# Fitting a nanobody to the tail of an acetyltransferase

A leucine at the very end of the chain is the most distinctive residue of our site. It closes a short tail that lies beside a helix and a strand of the target, UDP-4-amino-4,6-dideoxy-N-acetyl-beta-L-altrosamine N-acetyltransferase. All the structures and outcomes here were computed from predicted interfaces, and none was measured.

The target: MSTHLCDFTTLNESQKEMILTWRNHENVKTFMYNAQIISQEEHLRFIESLKTSHDKRYFLVYHEEEAIGVIDFTHITPQRATIGLYANPTLSRKGLGKELMCAIISYGFETLHVKKLRAELFAFNTKAKALYEAFGFYETIRKTLNKHEIICMELAYENRPL

The starting nanobody: QVQLQESGGGLVQAGGSLRLSCAASGRTSSILNMGWFRQAPGTEREFVAAIIWSLGSTYYADSVKGRFTISIDKAKNTVYLQMNSLKPEDTAVYYCAALVRLSRSGVKRYWGQGTQVTVSS

Computed backbone of the complex, before any changes:
């Protein structure tokens, strides 16, 4: 499996543009806490801010030269990190979510050396919930944010599938 | 409770093959994934191969890709590891692992007792 991660701080202009298009796609943004259209200026400012960040890492993910999605880690400490992911919405093939999840688990445990991965997702995001559960994430708490139920999930290093 | 029973380890010459088996028994209805880890003396236990039960997808450590194949027989709740082109550095105790869902908010990892694989040069 030939998967590689391209750090957002190293992206060229074409890659930045592509990611913005994905992020603003209806099939992606409706699952984000901020579901509004992101301007080019906001996007570029965010990417620039990552160069000095101590607790965030964002990656464009390639599989055999195909850009398949984004994975991210936020609130990084020595013990834990919060994860995020979204697939390239222009690809129709199946299996993108599990490729991205494999990359998240490998990087989080083998490179960041954390002992716990956290995820937060809207309860209506049933596909992501099923994907996380298949890889061993379990629900810890639910909370409400402005009419939306949020599910918090965790995967401990000791329970890692890979 | 889930019990895991490994078999198929042994002594083999470099370049040879072995097939490990791990049968799960007990409360197996909620297995999420199964796989193999290994540990050589003086080292930490390391990932070898895994299969995600509901998805059927398989994953391998880089050191074994192309040589090892994980498979399952769901009817028997058994996972297999076919190990080909074995090298002396594959010498280790191989542990079967299963992750089982106990409830919406709980999972538990189970380990087998381990089976020795020794690859002689």

We number residues sequentially along each chain, without an antibody scheme. At the start, the nanobody's framework residues F37 and F47 rested on the target's R160 and terminal L162. CDR2 covered the helical patch around target K98, C102, A134 and F135, while CDR3 spanned the strand at Y138 and E139 and the tail at N159. Each step made one edit to the best nanobody so far, the template, and was compared with it.

## 1. S105→T

With S105→T in CDR3, predicted binding was much weaker. Serine had only brushed target Y138 and E139. Threonine leaned on Y138, and its backbone hydrogen-bonded to N159, but the nanobody's V107 lost Y138, L99 lost G136, and R109 lost its bond to the N159 backbone. The branched side chain may have unsettled the loop, and the template kept serine.

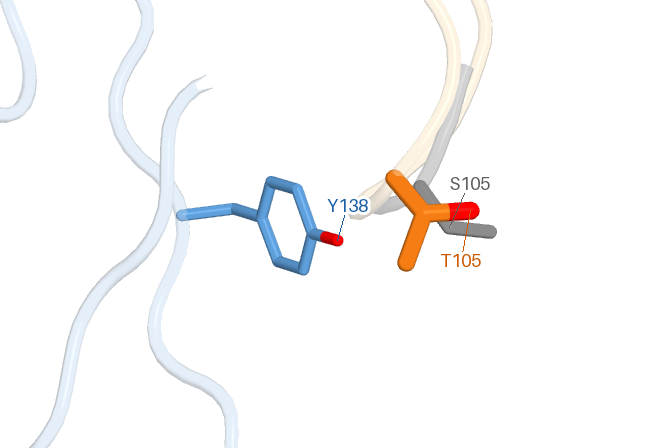
S105→T near target Y138, with the old binder laid onto the new pose; in close-ups the old side chain is gray, the new one orange and target residues blue. Here and below, any dashes link polar atoms that lie close in one sampled model; the description keeps to bonds found in a majority of the models.

## 2. G106→A

G106→A, next door, was computed to be favorable. Both residues merely grazed target Y138, but the nanobody's R104 gained a backbone-to-backbone hydrogen bond with target E139. Alanine allows fewer conformations than glycine, so it plausibly steadied CDR3 against the strand. This design became the template.

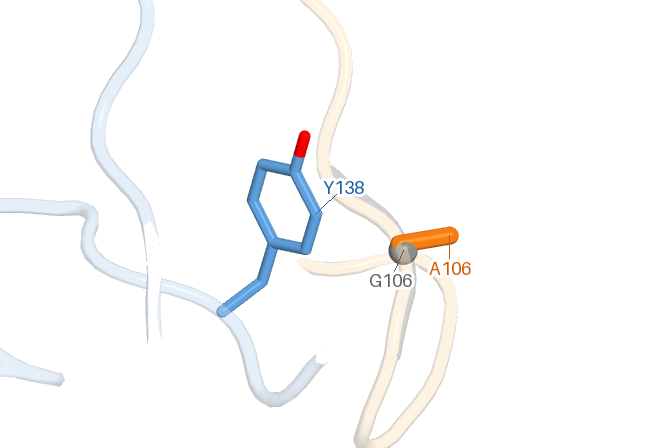
G106→A beside target Y138.

## 3. M34→L

M34→L in CDR1 was predicted to be deleterious. Neither side chain made lasting contact with the target. The nanobody's R101 gained a hydrogen bond to the backbone of target E133, and V107 reached N159, so the contacts do not explain the decline. Methionine stayed.

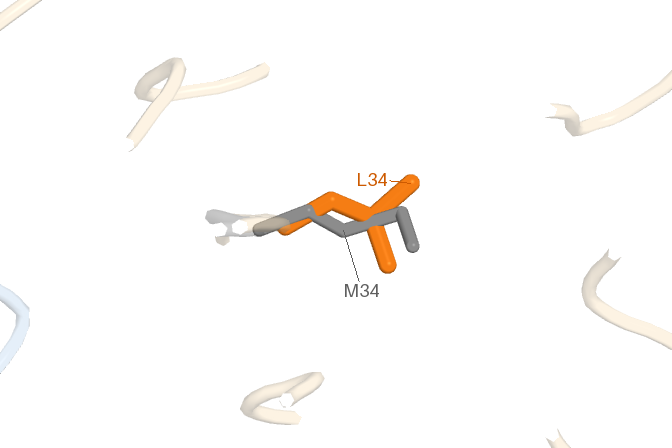
M34→L, with no target residue close enough to draw.

## 4. L32→G

After L32→G, also in CDR1, the nanobody was predicted to bind far more weakly. Leucine had skimmed target E133, A134 and G136, whereas glycine had no steady partner. Although R101 again bonded to E133, the nanobody's N33 lost target P161 and I52 lost F135. Leucine probably supports neighboring residues, and it was retained.

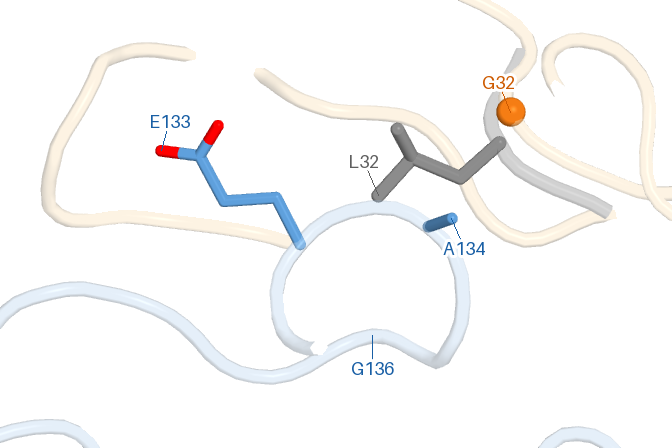
L32→G near target E133, A134 and G136.

## 5. N33→A

For N33→A in CDR1, predicted binding was stronger. Asparagine had rested against target P161, which alanine hardly reached, and the nanobody's L99 moved onto that proline from G136. R101 bonded to the E133 backbone and V107 met N159, while R109 gave up its packing and side-chain hydrogen bond at N159. The smaller residue may have let leucine settle against the nonpolar proline ring. The template now carried A33 and A106.

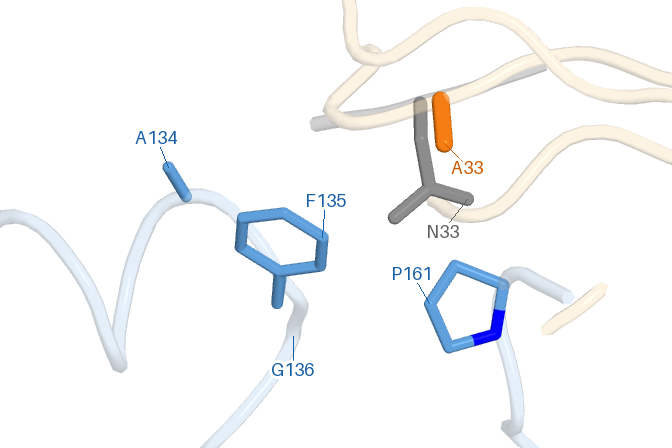
N33→A with target A134, F135, G136 and P161.

## 6. L55→F

L55→F in CDR2 was predicted to be neutral. Phenylalanine kept leucine's contacts with target K98, A134 and F135 and added L131, while the nanobody's S57 lost K98. This largely nonpolar patch seemed to accept either side chain without rewarding extra bulk, so leucine remained.

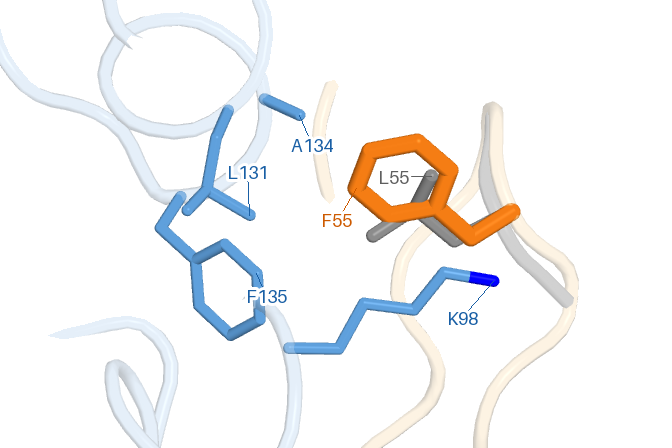
L55→F among target K98, L131, A134 and F135.

## 7. V100→L

V100→L left predicted binding about the same. Despite sitting in CDR3, neither residue engaged the target consistently, and the extra carbon found no partner. The template was unchanged.

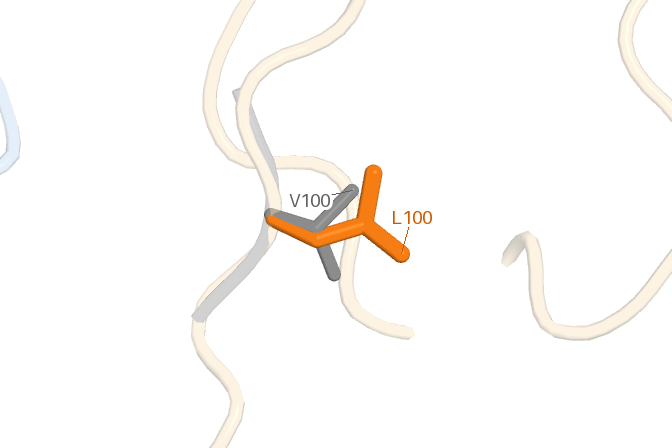
V100→L, with no target residue within drawing range.

## 8. M34→L

On the current template, M34→L was computed to be neutral. Position 34 still stood clear of the target, and the nanobody's R109 picked up contact with target N159. The penalty of step 3 did not recur, but without a gain the edit was set aside.

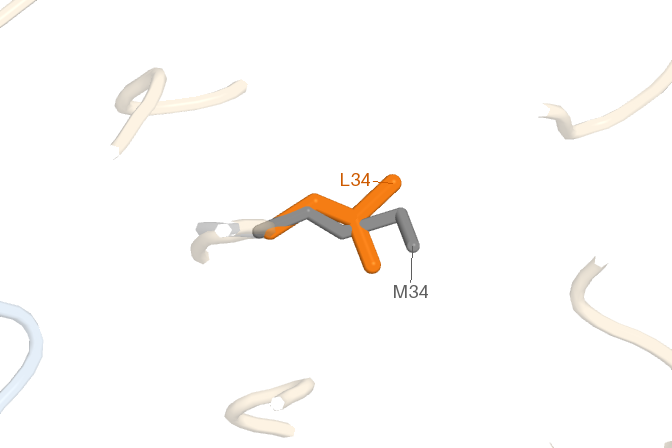
M34→L, with no target residue near enough to show.

## 9. R109→Y

R109→Y in CDR3 was predicted to be strongly deleterious. Arginine had hydrogen-bonded to the backbone of target E158 and R160, while its own backbone bonded to N159. Tyrosine lay against N159 and R160 but kept only the bond to R160. The nanobody's L99 also lost P161, and S57 lost K98.

Arginine can donate hydrogen bonds to several backbone carbonyls at once, which apparently outweighed its closeness to the positive charge of target R160. It stayed in the template.

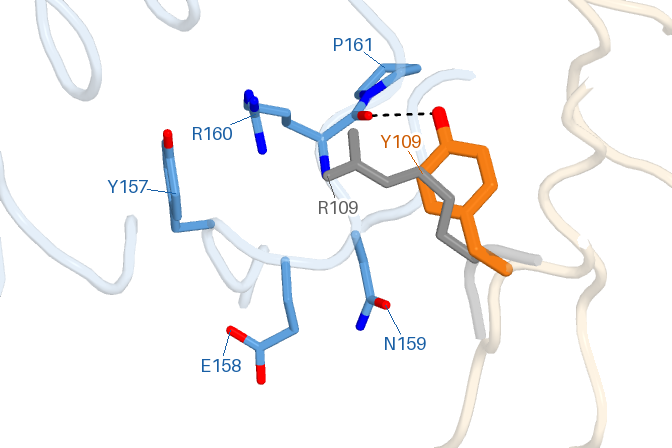
R109→Y along the target tail from Y157 to P161.

## 10. S105→T

This time S105→T made little difference to predicted binding. Serine's light touch on target Y138 and E139 became a firmer contact between threonine and E139, without the losses of step 1. The template had acquired two alanines since then, and we cannot tell whether either accounted for this tolerance. Serine was kept.

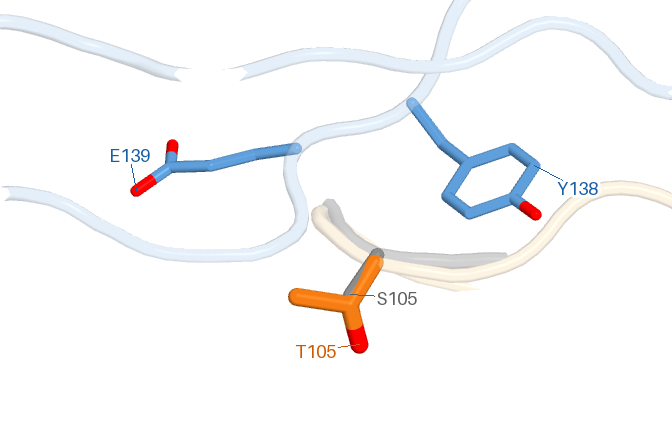
S105→T beside target Y138 and E139.

## 11. R104→Y

With R104→Y in CDR3, the design was predicted to bind more weakly. Tyrosine preserved the backbone hydrogen bond and close contact with target E139. It removed both the salt bridge to that glutamate and the like-charge pairing with target R142. The result suggests that arginine suited this acidic spot on balance, and the template kept it.

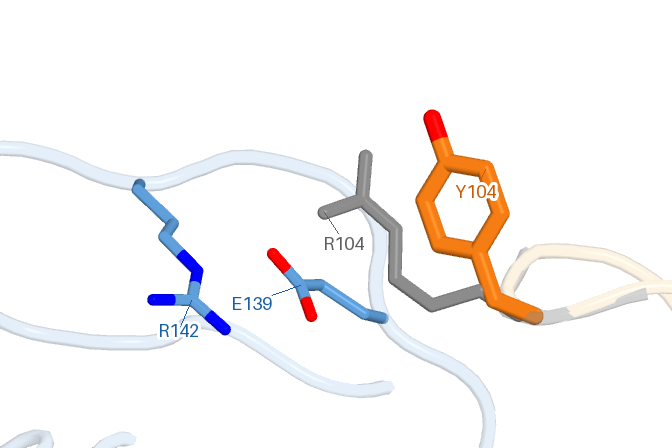
R104→Y next to target E139 and R142.

## 12. S30→D

S30→D in CDR1 was predicted to be neutral and was not adopted. Neither residue held on to the target. Yet the salt bridge between the nanobody's R104 and target E139 disappeared, which cautions us against blaming step 11 on that bridge alone.

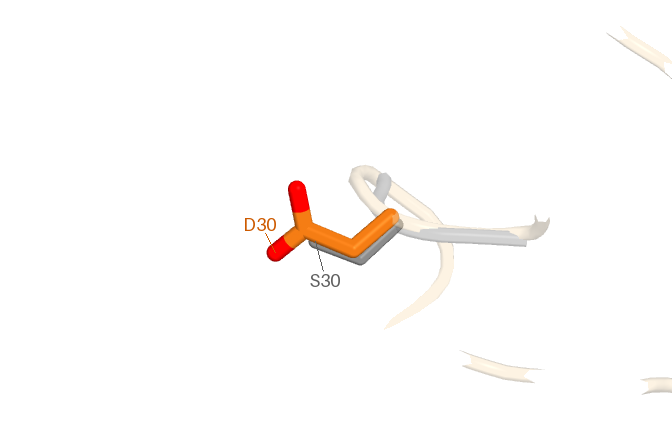
S30→D, with no target residue close enough to appear.

## 13. R101→P

R101→P in CDR3 was computed to be highly unfavorable. Arginine had lain against target E133 and hydrogen-bonded to the backbone of E133 and F137. The proline variant could not be placed reliably, so its contacts are unknown. Proline cannot donate those bonds and may also have distorted the loop. Arginine remained.

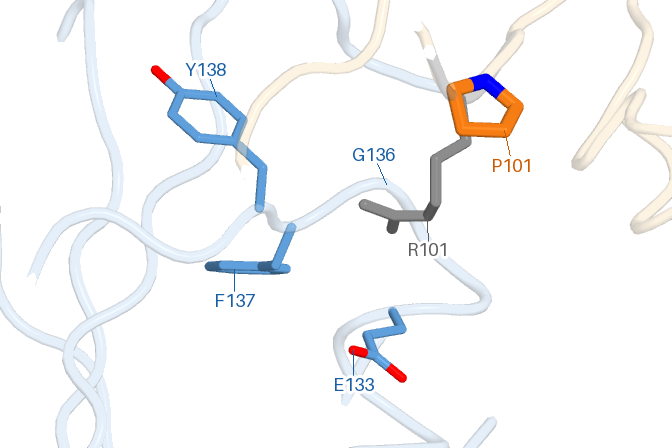
R101→P near target E133, G136, F137 and Y138, with the variant laid onto the earlier design's pose.

## 14. A106→S

Predicted binding scarcely moved with A106→S. Serine, like alanine, only grazed target Y138. That fits our reading of step 2, since either small side chain would restrain the backbone more than glycine. The template kept alanine.

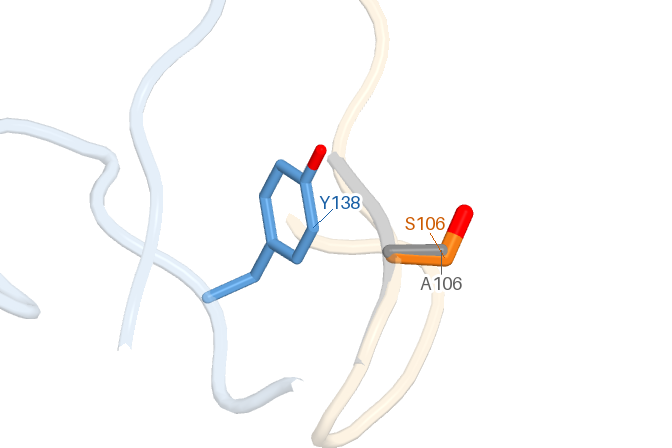
A106→S beside target Y138.

## 15. S29→D

S29→D in CDR1 was computed to have no clear effect. Neither serine nor aspartate made persistent contact with the target, so the new charge had no evident partner. The edit was dropped.

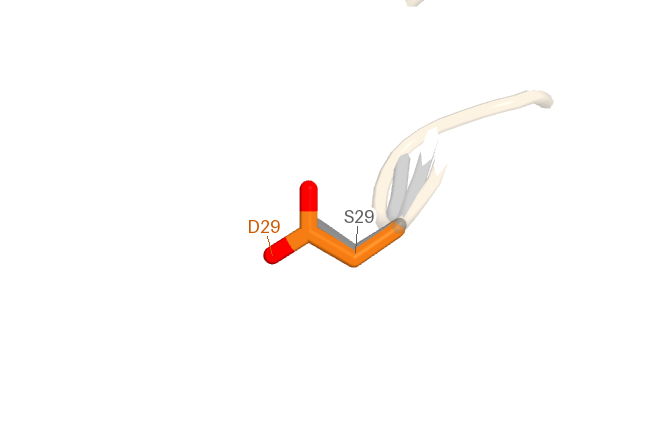
S29→D, with no target residue near enough to draw.

## 16. R109→T

Predicted binding was far weaker after R109→T. Threonine kept none of arginine's bonds to the target tail, the nanobody shifted its pose, and its R101 no longer rested on target E133. With both a short polar residue and an aromatic one faring poorly, this position probably needs reach and multiple hydrogen-bond donors together. Arginine stayed.

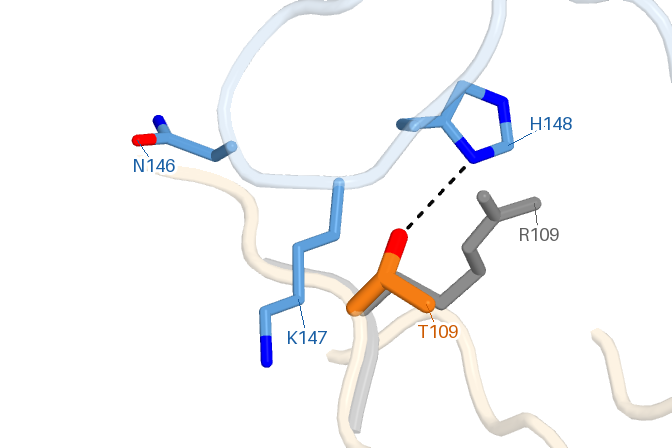
R109→T with target N146, K147 and H148, the old binder laid onto the new pose.

## 17. V107→L

V107→L in CDR3 was predicted to be markedly deleterious. Valine had touched target Y138 and N159, linking strand and tail. Leucine kept Y138 but traded N159 for G136, while the nanobody's R101 lost its contacts with E133 and S57 lost K98. The longer side chain may have crowded its neighbors, and valine was retained.

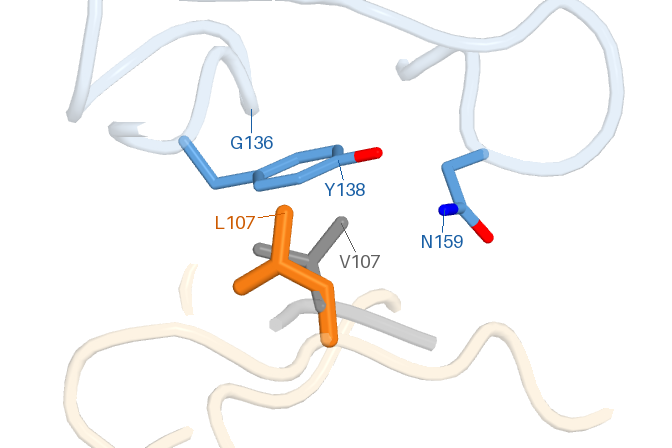
V107→L among target G136, Y138 and N159.

## The best design and what the target wants

The best design combined N33→A + G106→A and was predicted to bind far more tightly than the start, with a confidently modelled interface.

Its sequence: QVQLQESGGGLVQAGGSLRLSCAASGRTSSILAMGWFRQAPGTEREFVAAIIWSLGSTYYADSVKGRFTISIDKAKNTVYLQMNSLKPEDTAVYYCAALVRLSRSAVKRYWGQGTQVTVSS

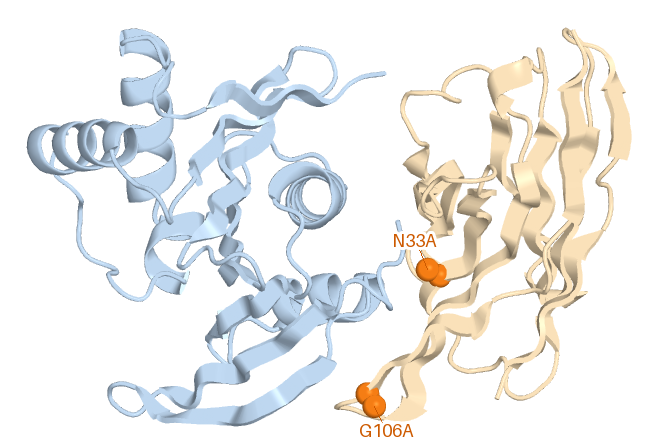
The whole final complex, with the target pale blue, the binder pale orange and the side chains that differ from the start as orange spheres.

The predictions favor a binder that combines nonpolar cover with hydrogen bonds to the target's backbone. The nanobody's F37 and F47 met target R160 and L162, while I52, L55 and Y59 covered the helical patch, and L99 lay against N159 and P161. Of these nanobody positions only 55 was varied, and leucine and phenylalanine served about equally.

In CDR3, the predictions favor arginine at 101 for the backbone of target E133 and F137, at 104 for E139, and at 109 for the tail. They prefer a compact valine at 107 between target Y138 and N159, and alanine or serine over glycine at 106. In CDR1, they favor leucine at 32 and a small alanine at 33, near target P161.

The edits to avoid, by these predictions, are glycine at nanobody position 32, proline at 101, tyrosine at 104, leucine at 107, and tyrosine or threonine at 109. Leucine at 34 and threonine at 105 were neutral at best, depending on the template, and edits away from the target at 29, 30 and 100 brought no predicted gain.